# Designing a minibinder for the helical face of KhpA

A surface that mixes exposed hydrocarbon with charged side chains asks two things of a binder: cover the greasy parts, and give any polar groups it buries acceptable company. That is the problem on this mostly helical face of KhpA, an RNA-binding protein from an Acidobacteriota bacterium, where leucines, alanines and a phenylalanine share space with arginines.

The target sequence: MSLDGRMRAFLESVVRALVEKPDSARVEVLDGRRATRFLLHVDPEDRGQVIGKEGLTIRALRTLVEISAHRHRRRFEVEIPD

The starting binder, 63 residues with three helices: MSEREEYRKYSEPMKLIFKIVLEKLRKTGDPEKKKEYYNDFASGLKELWAINPEFVERYLKEL

A model of the two together, with the target as the first chain:
Amino acid sequence: MSLDGRMRAFLESVVRALVEKPDSARVEVLDGRRATRFLLHVDPEDRGQVIGKEGLTIRALRTLVEISAHRHRRRFEVEIPD
Amino acid sequence: MSEREEYRKYSEPMKLIFKIVLEKLRKTGDPEKKKEYYNDFASGLKELWAINPEFVERYLKEL
Repeated sequence: MSLDGRMRAFLESVVRALVEKPDSARVEVLDGRRATRFLLHVDPEDRGQVIGKEGLTIRALRTLVEISAHRHRRRFEVEIPD
Repeated sequence: MSEREEYRKYSEPMKLIFKIVLEKLRKTGDPEKKKEYYNDFASGLKELWAINPEFVERYLKEL
């Protein structure tokens, strides 16, 4: 399994554990030339659970992804699309 | 910055995620839903361990 695939699986598993409607949660991978983008798709009612108070939860997820990307000399970005 | 301070900076996000998931498990009354949440979180940790084993080993040691 590729690094991108493992990171997708990590994010999807954690997001499913964070939300009230895990069956609506999925992670989309967009391979860009400057960064691989991970789009966190969740039920609109679950956006607050993923973002967290003052953005602390999404910031925590981004830090974990950033640590992993740095270890592998990659650039990853995590987004919660509209 | 000391190695301990740098490690703490990277471990704090994991502690926050753990706390949130554990609270959700405590609030979930349905045993099937509780098992699903636990399995999802456990699977996520396994993937993070595969991605960055040194970080996960240090984090678990600090528990």

Every structure and outcome here comes from computation, with no experiment behind it. Each round mutates the incumbent, the best design so far, and is judged against it.

## The polar contacts

Round 1 tries E47D in the binder's second helix. The binder with this mutation is predicted to underperform the incumbent. E47 forms a salt bridge with the target's R6 and lies against its A9 and F10. The aspartate, one carbon shorter, instead pairs with the target's R71 and hydrogen-bonds to its S68 and H72. Keeping the charge apparently does not preserve the arrangement, so E47 stays.

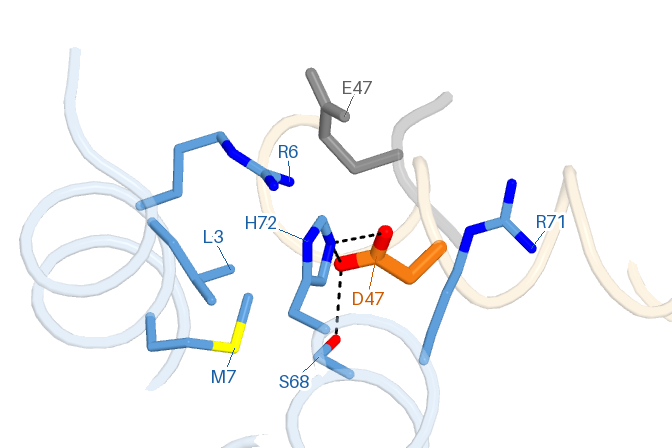
E47D near the target's R6, S68, R71 and H72, with the old binder laid onto the new pose, the old side chain gray, the new one orange and target residues blue. Throughout, dashed lines are the polar contacts of just the one model drawn; the description keeps to bonds found in a majority of the models.

Round 2 puts K24E in the first helix. On this prediction, it would make binding much weaker. K24 rests on the target's L18 and hydrogen-bonds to the backbone of L18 and V19, where a helix ends. Carbonyls at such an end welcome a positive donor, a role glutamate cannot fill. The variant cannot be placed on the target with confidence.

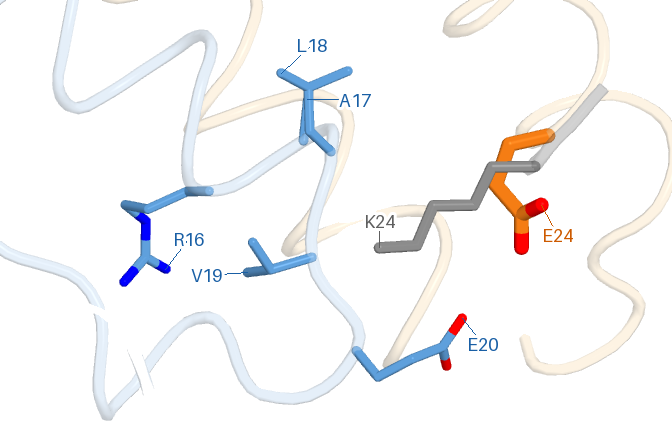
K24E beside the target's R16 through E20, with the variant laid onto the earlier design's pose.

Round 3 combines E36G in the second helix with N52S in the following loop. After these mutations, the predicted affinity is lower. Glycine gives up a salt bridge to the target's R16, while serine trades contact with the target's R71 for a hydrogen bond to its S68. Glycine may also loosen the helix, but neither mutation can be singled out.

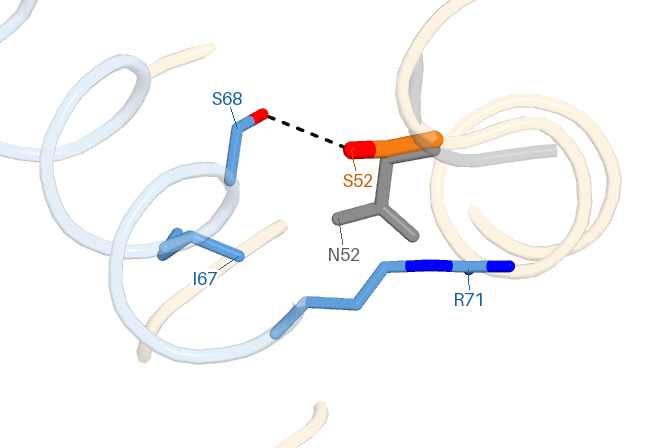
N52S with the target's I67, S68 and R71.

## The second helix

Round 4 brings D40T. If it is engineered into this binder, the target is expected to find a much tighter partner. D40 forms a salt bridge with the target's R16; threonine touches both R16 and the target's S13 without one. The binder's E36 also loses its bridge to R16, along with its proximity to the target's like-charged D23. A small, neutral side chain may fit here at less cost than a charge that must shed water. T40 is carried forward.

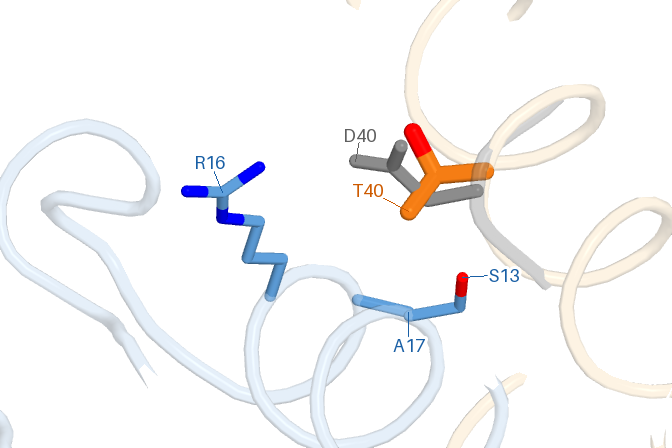
D40T with the target's S13, R16 and A17.

Round 5 enlarges two residues on this helix, with T40W and L48F. The double mutant is predicted to fall short of the incumbent. Tryptophan leaves the target's S13 and spans its R16, A17 and P22. Phenylalanine keeps leucine's contact with the target's F10 and adds its L64. Either ring might disturb the fit despite reaching more of the target.

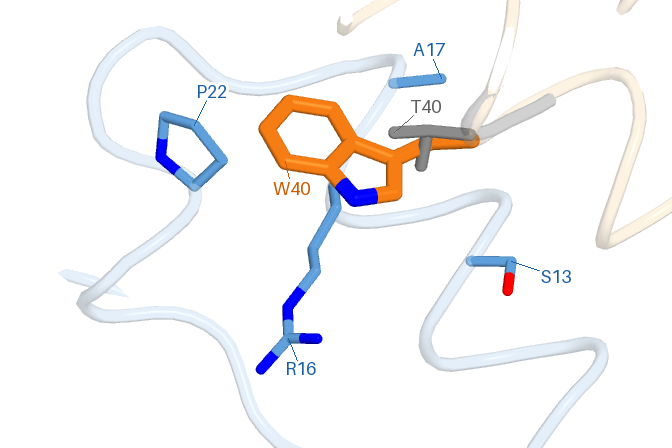
T40W with the target's S13, R16, A17 and P22.

## Along the first helix

Round 6 reverses a charge with E6K. By this prediction, binding would be far weaker. The incumbent's E6 lies against the target's I67 and forms a salt bridge with its R71, whereas lysine finds no lasting partner. Repulsion from that arginine is a plausible cause.

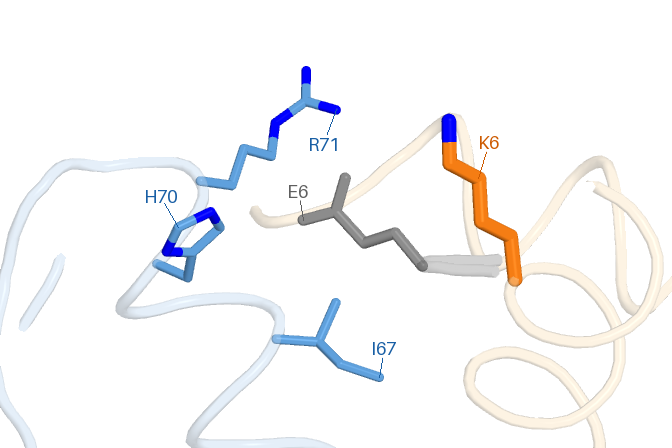
E6K with the target's I67, H70 and R71.

Round 7 pairs Y10H with S43K on the second helix. The computed affinity drops sharply. The binder's Y10 covers the target's L64 and I67, but the smaller, more polar histidine reaches only I67, and the binder's E6 loses its salt bridge. Position 43 only grazes the target's S13 with either side chain. The contacts point toward histidine, though the lysine could contribute.

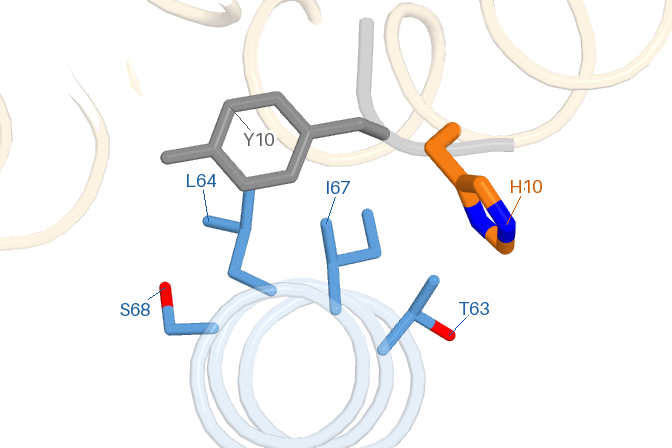
Y10H with the target's T63, L64, I67 and S68.

Round 8 introduces I20S. With it, the target is predicted to find a much looser partner. Isoleucine sits against the target's L18 and T57. Serine hydrogen-bonds to T57 but leaves L18, and one polar bond is probably poor payment for that hydrophobic cover.

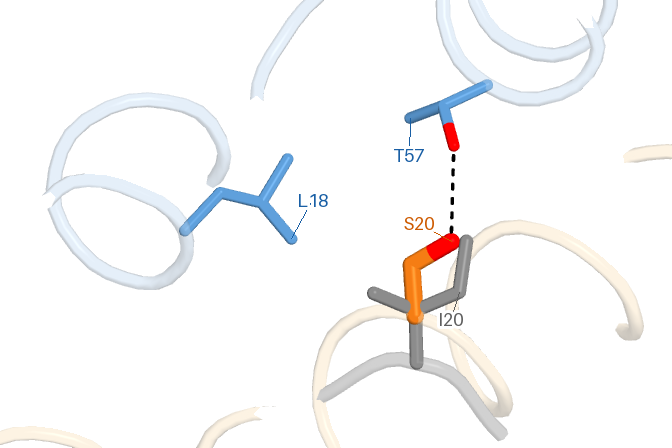
I20S with the target's L18 and T57.

Round 9 tests P13I. This binder is predicted to underperform the incumbent. Both side chains meet the target's A60, T63 and L64, but further along, the binder's I20 loses the target's L18 and K24 loses its bond to the target's V19. The bulkier isoleucine may nudge the helix out of place.

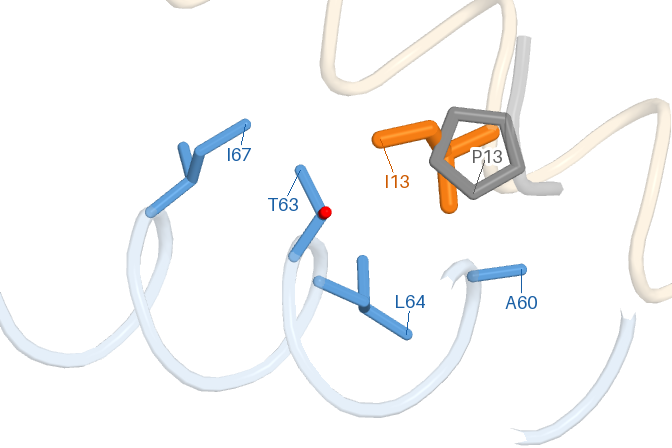
P13I with the target's A60, T63, L64 and I67.

Round 10 removes a hydroxyl with Y10F. On this prediction, binding would be stronger. The ring stays on the target's L64 and leaves its I67, which the binder's M1 and K9 now touch. The contacts offer no clear explanation, but a wholly nonpolar ring may suit this patch better than tyrosine or histidine. The binder keeps F10.

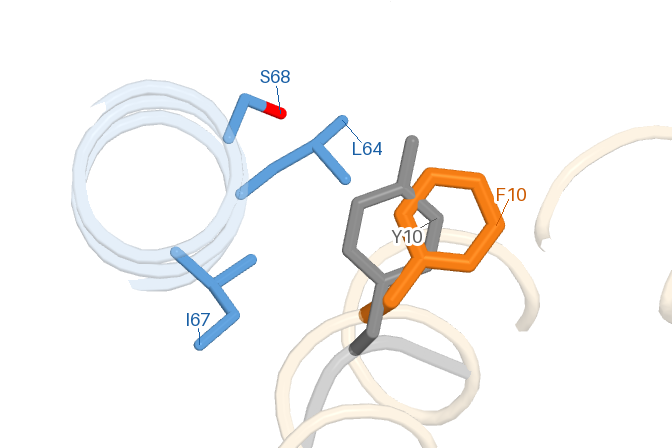
Y10F with the target's L64, I67 and S68.

## From the second helix into the third

Round 11 combines F41Y and I51L, both on the second helix. After these mutations, the modelled affinity is far lower. F41 touches the target's V14, and tyrosine loses that hold. Leucine retains isoleucine's contacts with the target's L3, R6 and M7, plus the backbone hydrogen bond to its H72. The added hydroxyl or the shifted branch could be responsible, and this round cannot separate them.

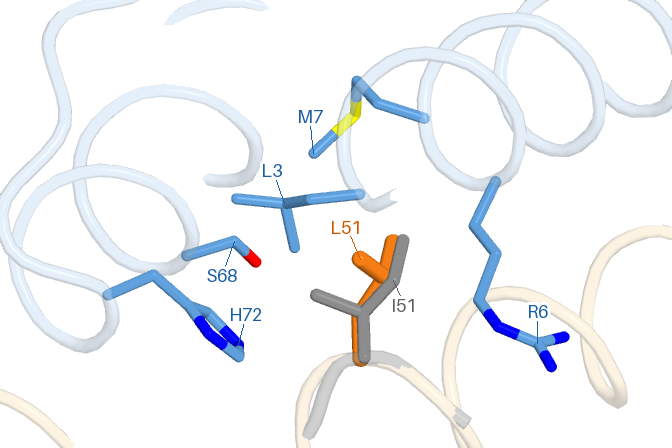
I51L with the target's L3, R6, M7, S68 and H72.

Round 12 places E54P in the third helix. The target is expected to find this binder a far looser partner. The incumbent's E54 only brushes the target's R71, and proline makes no consistent contact. That seems too little to explain the drop. Proline may distort the backbone, which would fit the loss of contacts at the binder's M1, E6 and T40.

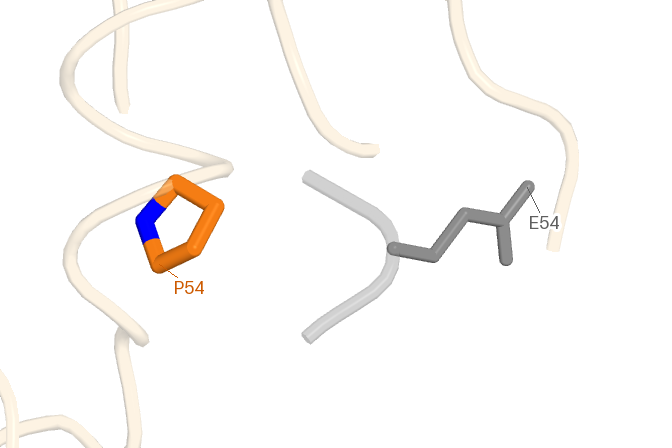
E54P, with the old binder laid onto the new pose and no target residue near enough to draw.

## Across the first two helices

Round 13 makes P13A and Y37T together. The binder with both is predicted to outbind the incumbent. Alanine keeps proline's contacts with the target's A60, T63 and L64. Y37 skims the target's R16, A17, V19 and E20, while threonine settles against A17. The binder's L16 and I17 also gain the target's A60, and its F10 gains the target's I67. Smaller side chains may let the helices seat better, though the credit belongs to the pair. Both are carried forward.

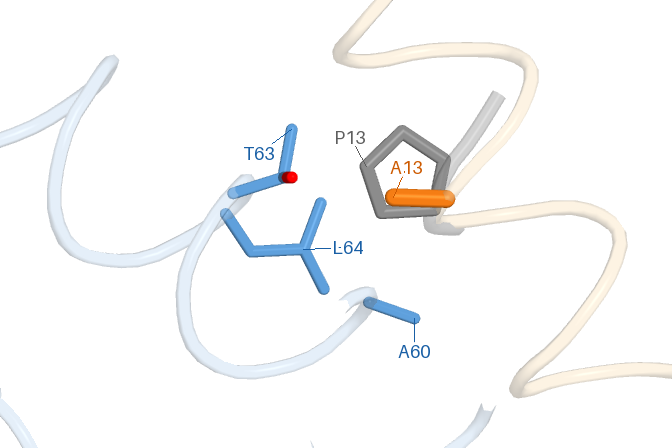
P13A with the target's A60, T63 and L64.

Round 14 tries E6M. On this prediction, binding would be about the same. E6 now hydrogen-bonds to the target's H70 and pairs with its R71; methionine instead lies against the target's I67 and H70. Nonpolar contact can apparently replace the salt bridge, which suggests that lysine's trouble was its positive charge. The incumbent keeps E6.

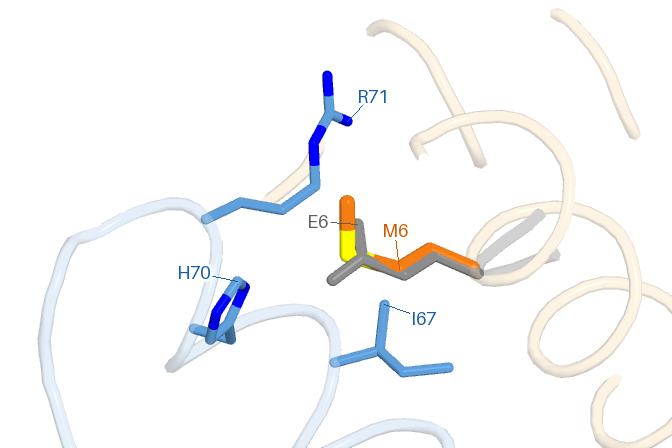
E6M with the target's I67, H70 and R71.

Round 15 swaps isomers with L16I. The predicted affinity is essentially unchanged. Both side chains touch the target's L56 and A60, so this spot seems indifferent to where the chain branches. L16 stays.

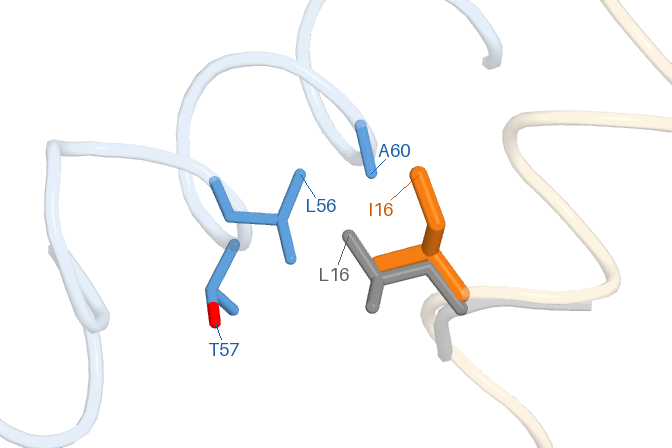
L16I with the target's L56, T57 and A60.

Round 16 joins I20F to F41Y. The target is expected to find this binder about as tight a partner as the incumbent. Phenylalanine at 20 keeps the target's T57 and exchanges its L18 for L56, preserving hydrophobic cover as serine did not. Tyrosine at 41 leaves the target's V14 and just reaches its A17. This casts suspicion on I51L in round 11, although the backgrounds differ and effects could cancel here. Neither mutation is kept.

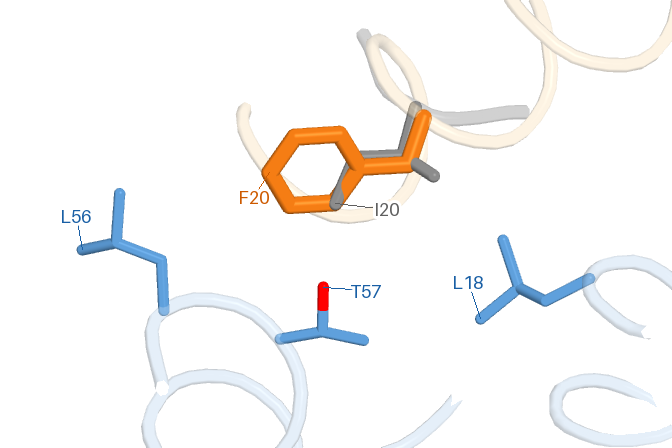
I20F with the target's L18, L56 and T57.

## The whole interface

The best design is the one from round 13, carrying Y10F, P13A, Y37T and D40T. It is predicted to bind far better than the starting binder, with a confidently modelled interface.

Its sequence: MSEREEYRKFSEAMKLIFKIVLEKLRKTGDPEKKKETYNTFASGLKELWAINPEFVERYLKEL

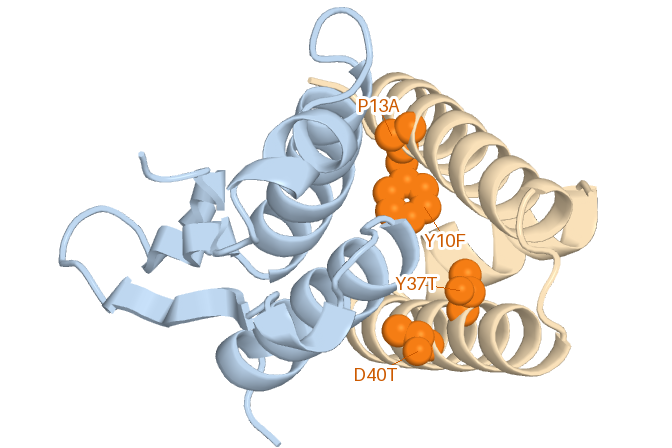
The final complex, with the target pale blue, the binder pale orange and side chains that differ from the start as orange spheres.

The predictions favor a nonpolar stripe along the binder's first helix: phenylalanine at 10 over the target's L64 and I67, leucine or isoleucine at 16, and a sizeable hydrophobe at 20 by the target's T57. The binder's M14 and I17 complete that stripe, though neither was varied. Compact residues suit the spaces nearby: threonine at 40 and, tested as a pair, alanine at 13 and threonine at 37.

At the edges, the predictions favor the binder's K24 for the target's backbone near V19, and the full length of E47 for the target's R6. Binder position 6 accepts glutamate or methionine. The binder's F41, L48 and I51 cover the target's V14, its F10, and its L3 and M7, respectively, and are sensible to retain, although each was changed only alongside another residue.

The predictions argue against lysine at binder position 6, isoleucine at 13, serine at 20, an acid at 24, aspartate at 40 or 47, and proline at 54. On this surface, they reward well-fitted nonpolar cover and a few well-placed charges over simply adding bulk or salt bridges.